# Editing a minibinder against a carboxypeptidase regulatory-like domain

A glutamate stands out at this site, a negative charge on a strand flanked by isoleucine and tyrosine side chains. It belongs to the target, a carboxypeptidase regulatory-like domain-containing protein from a Planctomycetaceae bacterium.

Target sequence: MRTLHLLAILSLLVFTGCHDPHVSGHVKFSDGTPLTGGVVILQNETSQGIGEIYPDGSFTMYQYKPGDGLKRGQYKGYISGAVIADDAGNTTSLIPAKYADMSASGITYDSDKDKGKLDIVIDAKPPN

Starting 69-residue binder: MRRLISVYRNKNFLLVAFAFKDDGEIVLNYPVIKNGERYTLEFEDYAEDEEEAEEIYEKRMEEVKEALQ

In silico complex, binder last:
């Protein structure tokens, strides 16, 4: 590690993502309303990334720890956990079922074409 | 190995079980988003294979859901 003296200086900071590209974006419904929760998952034959969706619809991909980025390549994706569970354990889905199925979601990311930006539009209105 | 991901969400929080392989063992982490902020629980779980990992995170997810109510 050629940055050993930087590690001593950066004891309050973690070296994250400096080797793999940053990938981020927003998930929105067709009317511009943000998807307020869930997880974006991207995977290919060798790699997988996740990005928790914040209430404003934003997410940032990581592989192991926040900030470590996503290895270059071509990915297929899906959204998991875009539901609301009640106290009885009943769930209501926020998005069409196809978006939770990698083969049907239509979500893709190509690091050469998309260059770290992944904006996802759900072809539906938010549920009432 | 593909990473194991399990997600739970209610009106109050998002809880994730996220597993990856590190140095011959499976490491389990549990990210939480609550009130627009991300937290990671201060402990990790460890497993030798995917079957053990699933058993561990299913149990841990239930414990954490109860604690976050």
């Amino acid at each position: 590690m050629r940055t050993l003296h930087l590690l001593a200086i950066l004891s309050l900071l973690v070296f994250t993502g400096c080797h793999d590209p940053h990938v981020s974006g927003h998930v929105k419904f067709s009317d511009g309303t943000p998807l307020t929760g869930g997880v974006v998952i991207l995977q290919n034959e060798t790699s997988q990334g996740i990005g928790e969706i914040y209430p404003d619809g934003s997410f940032t991909m990581y592989q192991y720890k926040p900030g470590d980025g996503l290895k270059r390549g071509q990915y297929k994706g899906y959204i998991s956990g875009a539901v609301i569970a009640d106290d009885a354990g009943n769930t209501t889905s926020l998005i069409p079922a196809k978006y939770a199925d990698m083969s049907a979601s239509g979500i893709t990311y190509d690091s050469d074409k998309d260059k770290g930006k992944l904006d996802i539009v759900i072809d539906a209105k938010p549920p009432n | 190995m593909r990473r194991l991901i399990s997600v739970y969400r209610n009106k109050n929080f998002l809880l994730v079980a996220f597993a990856f392989k590190d140095d011959g063992e499976i490491v389990l982490n549990y990210p939480v988003i609550k009130n627009g902020e991300r937290y990671t629980l201060e402990f990790e779980d460890y497993a030798e294979d995917e079957e053990e990992a699933e058993e561990i995170y299913e149990k841990r997810m239930e414990e954490v859901k109860e604690a976050l109510q």

The structures are computed, and each outcome is read from a model's rating of the interface, with nothing measured.

The glutamate is target E52, which initially forms a salt bridge with binder R38 and touches binder L14 and I33. The binder's first strand runs from target Q48 to A85. Each round edits the best design so far, called the parent.

## Round 1: R2→M

R2→M comes out ahead in the prediction. In the binder's N-terminal loop, arginine only grazes target Q43, N44 and Q48, whereas methionine rests against Q48 and I50. Binder M1 also settles onto target T46, S47 and Q48, though binder I5 and F18 lose some packing. A flexible nonpolar chain probably suits target I50 better than a charge does. This becomes the parent.

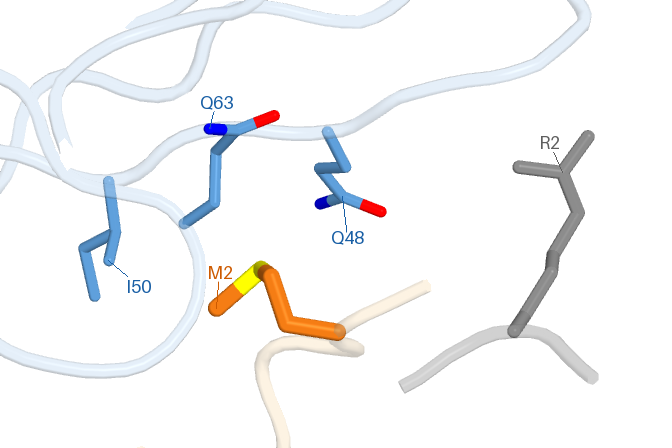
R2→M near target Q48, I50 and Q63, with the old binder laid onto the new pose, the old side chain gray, the new one orange and target residues blue. Throughout, dashed lines are the polar contacts of just the one model drawn; a bond that most other predictions lack is treated as absent in the text.

## Round 2: R9→L

With R9→L, the prediction is essentially level. On the first strand, arginine hydrogen-bonds to target T36. Leucine gives that up but lies against target G37, V83 and I84 and keeps the backbone hydrogen bond to A85, while binder K11 gains a salt bridge to target D87. Gains and losses seem to cancel, and the parent stays.

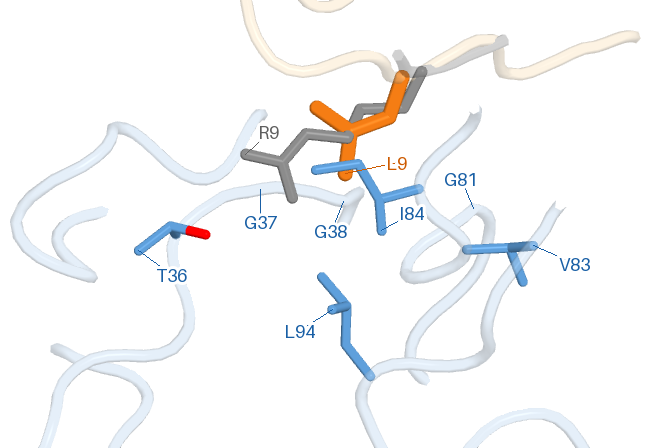
R9→L beside target T36, G37, V83 and I84.

## Round 3: Y8→P, K11→L, L14→M

Together, Y8→P, K11→L and L14→M fall far behind in the prediction. In the parent, Y8 contacts target A85, K11 skims I84 and A85, and L14 meets G38 and E52. The variant cannot be placed reliably. Proline lacks a backbone NH and may disrupt the first strand, but its effect is not isolated.

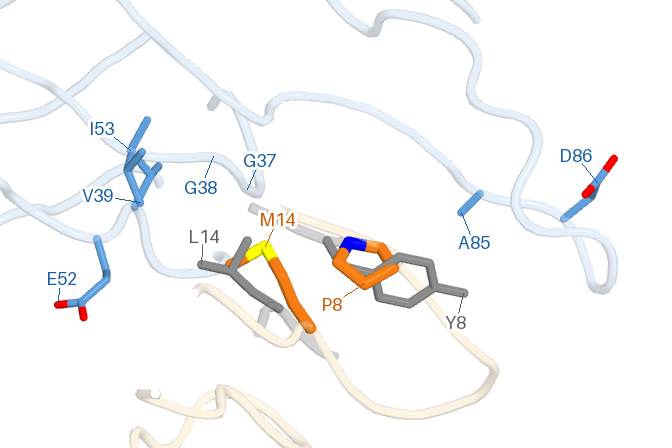
L14→M and Y8→P with target G38, E52 and A85.

## Round 4: R3→Y, K21→E, P31→I

The variant carrying R3→Y, K21→E and P31→I is predicted to bind much worse. Y3 sits closer to target Q48, I31 adds target Y62 to proline's contact with E52, and position 21 stays off the interface. Binder M1, L4 and L14 lose contacts, while I5 and V16 gain some. This mixed exchange does not explain so large a drop.

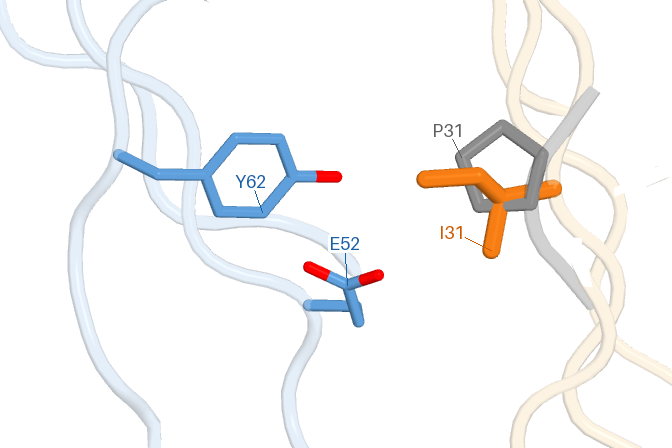
P31→I next to target E52 and Y62.

## Round 5: M2→S, L4→I, Y8→W

M2→S, L4→I and Y8→W leave the design far behind in the prediction. Serine hardly reaches target Q48 and gives up I50, while isoleucine loses leucine's contact with target I41. Tryptophan meets target A85 as tyrosine does. Losing methionine's nonpolar reach is a plausible cause, consistent with round 1, though the other edits may contribute.

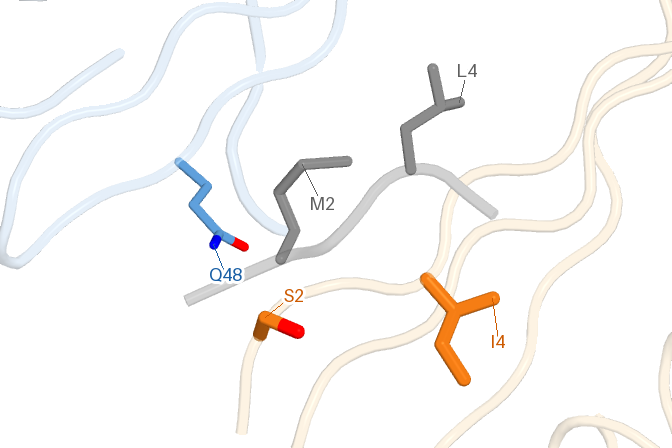
M2→S and L4→I near target Q48, with the old binder laid onto the new pose.

## Round 6: L14→K, V16→M, E37→Y

Predicted binding is far worse after L14→K, V16→M and E37→Y. No dependable pose emerges. In the parent's second strand, L14 lies against target G38 and E52, and V16 brushes V39, I50 and E52; binder E37 has no lasting contact. Lysine might look like a partner for the glutamate, but burying its charge could be costly, and methionine may crowd the surface.

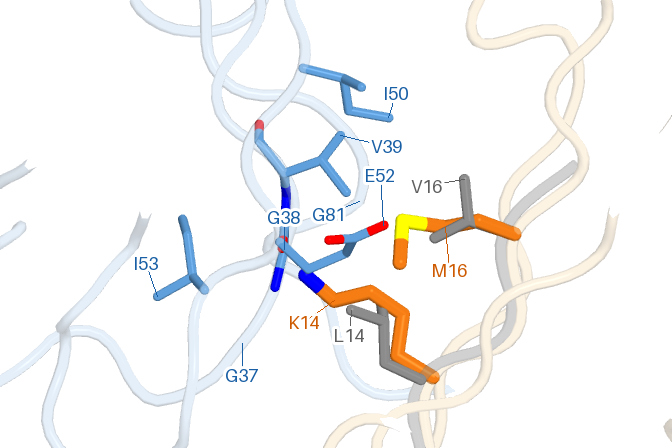
L14→K and V16→M laid onto the parent's pose, near target G38, V39, I50 and E52.

## Round 7: L4→E, N10→T, L14→Q

The combination of L4→E, N10→T and L14→Q comes out far behind in the prediction. E4 leaves target I41, and T10 keeps the contact with A85. Q14 hydrogen-bonds to the backbone of target G38 but no longer covers E52, and binder M2 slips off target Q48 and I50. The new hydrogen bonding apparently cannot repay the lost nonpolar packing.

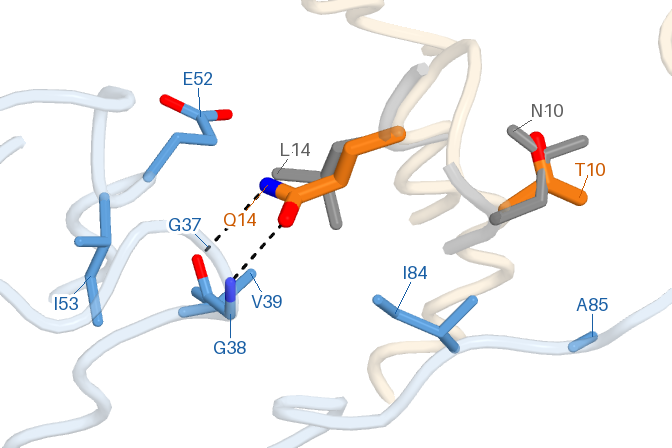
L14→Q and N10→T with target G38, E52, I84 and A85.

## Round 8: M1→P, R9→D, K11→R

With M1→P, R9→D and K11→R, the design is predicted to bind much worse. Its placement is too uncertain to read contacts from. The edits put at risk M1's packing along target T46 to Q48 and R9's bonds to T36, while K11 is peripheral. Short, charged aspartate may fit poorly beside target I84, where arginine and leucine both offer more hydrocarbon.

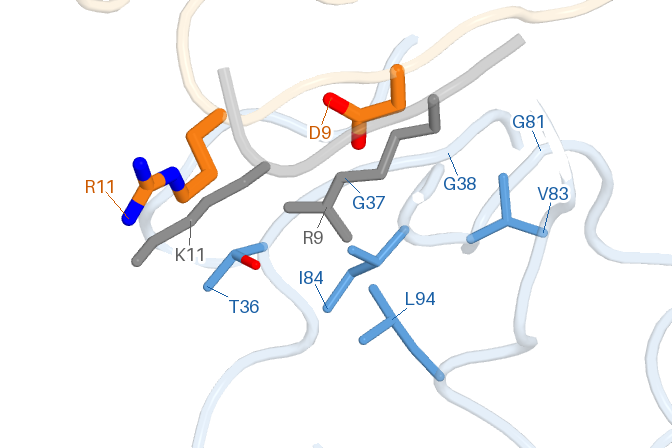
R9→D and K11→R near target T36, G37, V83 and I84.

## Round 9: R9→L, F18→Y, E54→K

R9→L, F18→Y and E54→K together are predicted to bind better. L9 again drops the bonds to target T36 and retains G37, I84 and A85. On the second strand, Y18 keeps phenylalanine's contact with target Y62, adds I50 and hydrogen-bonds to the backbone of Y64. Binder position 54, in the helix, stays clear of the target.

Since R9→L alone is neutral, tyrosine's hydroxyl is an attractive explanation, although untested separately. All three edits enter the parent.

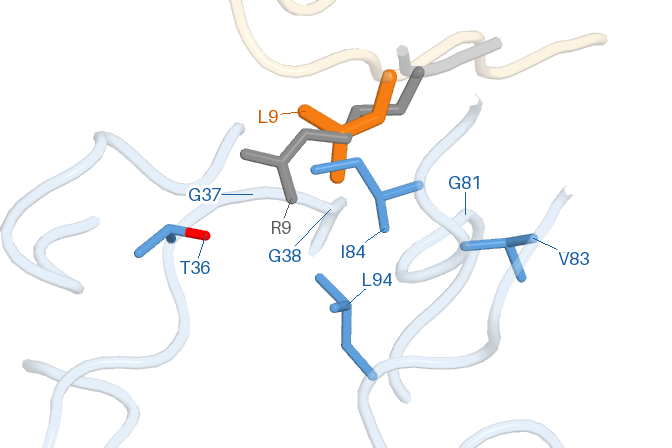
R9→L among target T36, G37, V83 and I84.

## Round 10: G36→V

The single edit G36→V lands far behind in the prediction. This loop glycine only brushes target Y54, yet the valine variant has no trustworthy pose. Glycine can adopt backbone angles that β-branched valine resists, so the edit may distort the loop between binder I33 and R38.

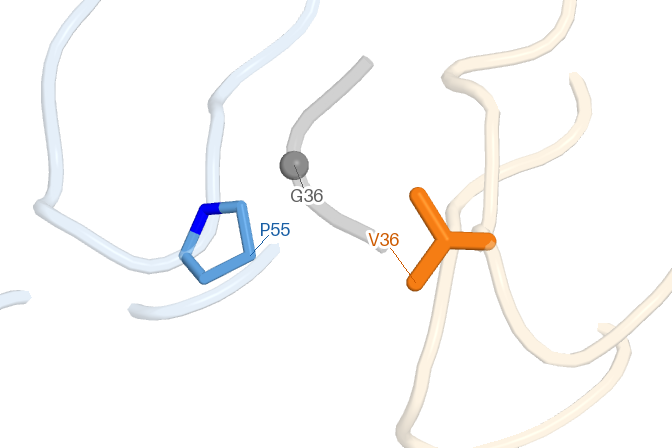
G36→V laid onto the parent's pose, beside target P55.

## Round 11: V7→P, L9→R, L14→V

After V7→P, L9→R and L14→V, predicted binding is much worse. The parent has V7 against target V39 and G81, L9 against G37 and I84, and L14 against G38 and E52; the variant's pose is unresolved. Arginine is tolerated at position 9 in earlier parents, so suspicion falls more on the strand proline or the shortened residue 14.

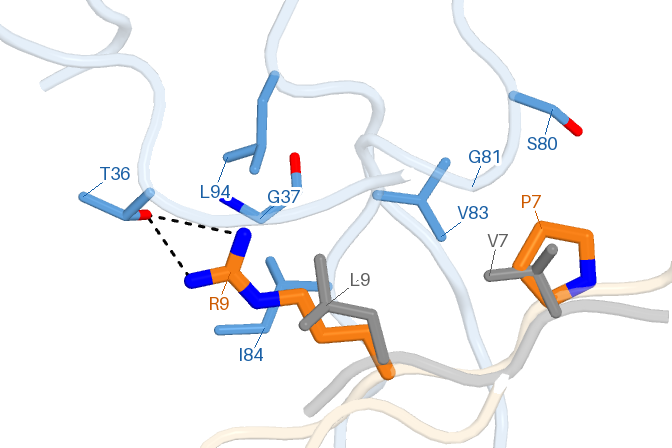
L9→R and V7→P with target T36, G37, G81 and I84.

## Round 12: M2→R, R3→Q, L9→R

M2→R, R3→Q and L9→R come out behind in the prediction. In this parent, M2 nestles among target I50, Y62, Q63 and Y64. Arginine abandons that patch, and binder M1 loses its packing too. Q3 gains a backbone hydrogen bond to target Q48 and R9 recovers its bonds to T36, but these seem not to compensate, in keeping with round 1.

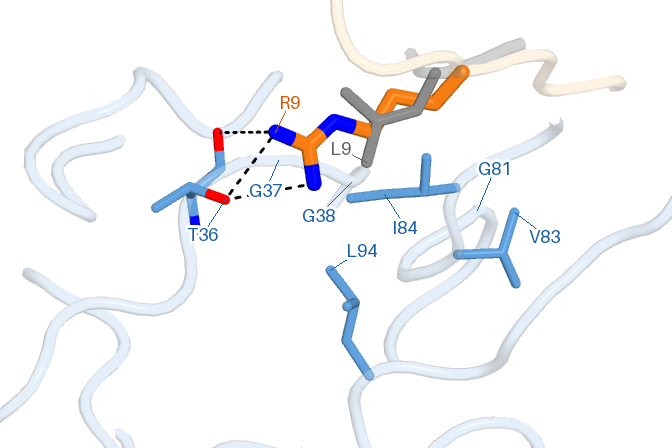
L9→R beside target T36, G37 and I84.

## Round 13: R3→N, L9→R, Y18→K

A design with R3→N, L9→R and Y18→K is predicted to bind far worse. N3 touches target Q48, R9 bonds to T36, and K18 reproduces tyrosine's contacts with I50, Y62 and Y64. Those contacts do not account for the drop. Binder M2 does lose target I50 and Q63, so the aromatic ring may help organize the neighboring packing.

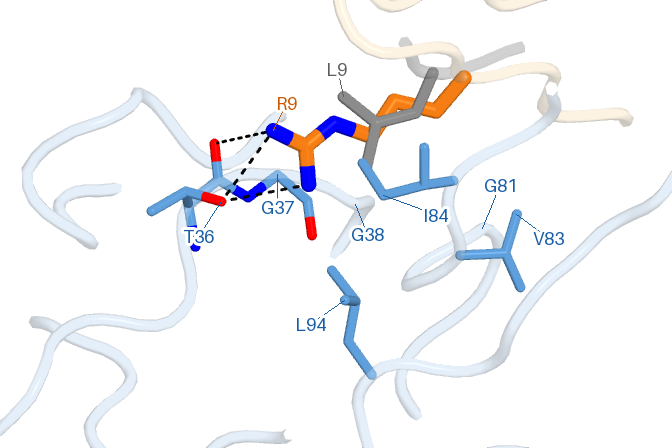
L9→R with target T36, G37, V83 and I84.

## Round 14: N10→T, T40→E, M61→K

N10→T, T40→E and M61→K move the design ahead in the prediction. T10 skims target I84 and A85 as asparagine does, E40 just reaches target P66, and helical K61 makes no stable contact.

The benefit may be indirect. Binder M2 gains a backbone hydrogen bond to target Q48, V16 meets target V39, and Y18 hydrogen-bonds to target E52, although M1 and M2 shed some packing. No single edit can be credited, and all three carry forward.

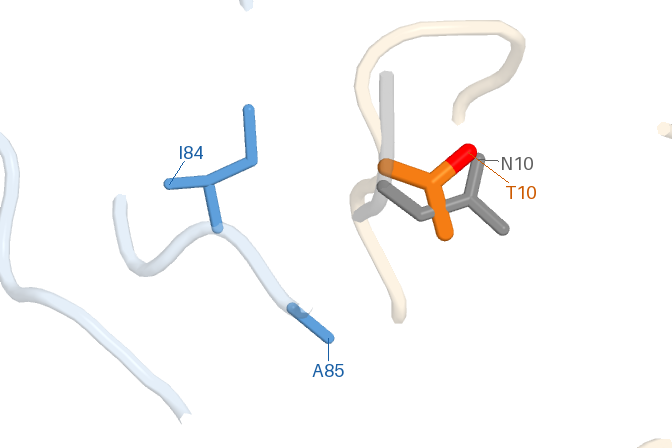
N10→T next to target I84 and A85.

## Round 15: S6→D

S6→D leaves predicted binding about unchanged. Neither side chain at this first-strand position holds a contact with the target, which probably explains why the charge is tolerated. Binder V7 picks up target V39, but the parent is kept.

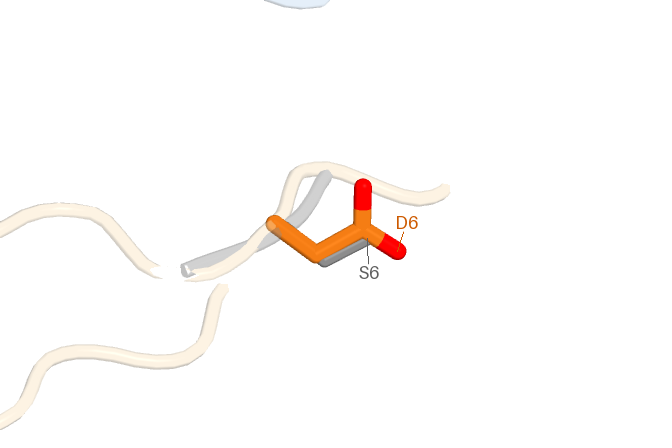
S6→D, with no target residue close enough to draw.

## Round 16: L14→F, Y18→R, G36→A

The set L14→F, Y18→R and G36→A comes out far behind in the prediction. The variant has no reliable placement. In the parent, L14 and Y18 both meet target E52, Y18 also covers I50, and G36 grazes Y54. Added bulk at 14, a lost ring at 18 and a stiffer loop could each contribute.

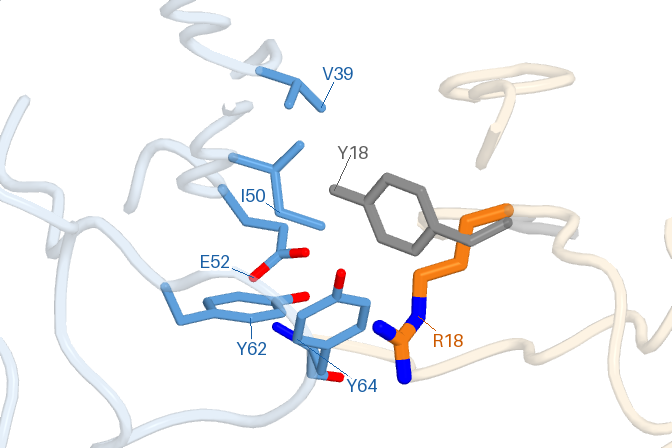
Y18→R laid onto the parent's pose, near target I50, E52, Y62 and Y64.

## What this target wants

The best design is the one from round 14, predicted to bind far better than the start and modelled with a confident interface. It carries R2→M, R9→L, N10→T, F18→Y, T40→E, E54→K and M61→K.

Final sequence: MMRLISVYLTKNFLLVAYAFKDDGEIVLNYPVIKNGERYELEFEDYAEDEEEAKEIYEKRKEEVKEALQ

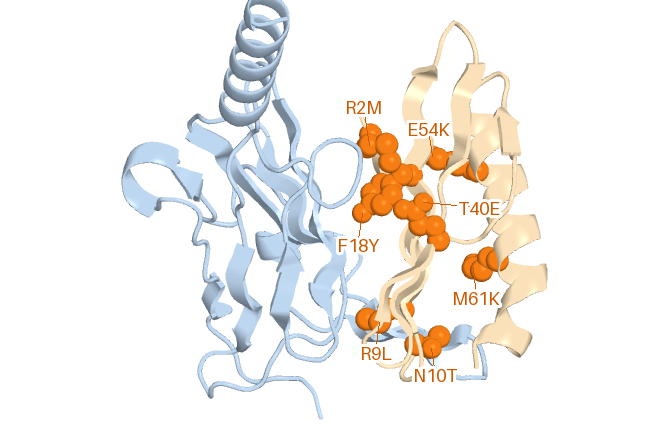
The final complex, with the target pale blue, the binder pale orange and side chains that differ from the start as orange spheres.

The predictions favor nonpolar cover for target I50 and its neighboring tyrosines. Methionine at binder position 2 has the clearest support, while tyrosine at 18, offering both a ring and a hydrogen bond, is supported only in combination. Around target E52, the favored design keeps a salt bridge from binder R38 and packing from L14, P31 and I33. Binder positions 7 to 9 supply a strand that hydrogen-bonds to the backbone of target A85, with either leucine or arginine acceptable at 9.

The predictions disfavor valine in place of binder G36. On the weaker evidence of combined edits, they also disfavor proline in the first strand, replacing L14, a small polar residue at 2, aspartate at 9 and a positive charge at 18.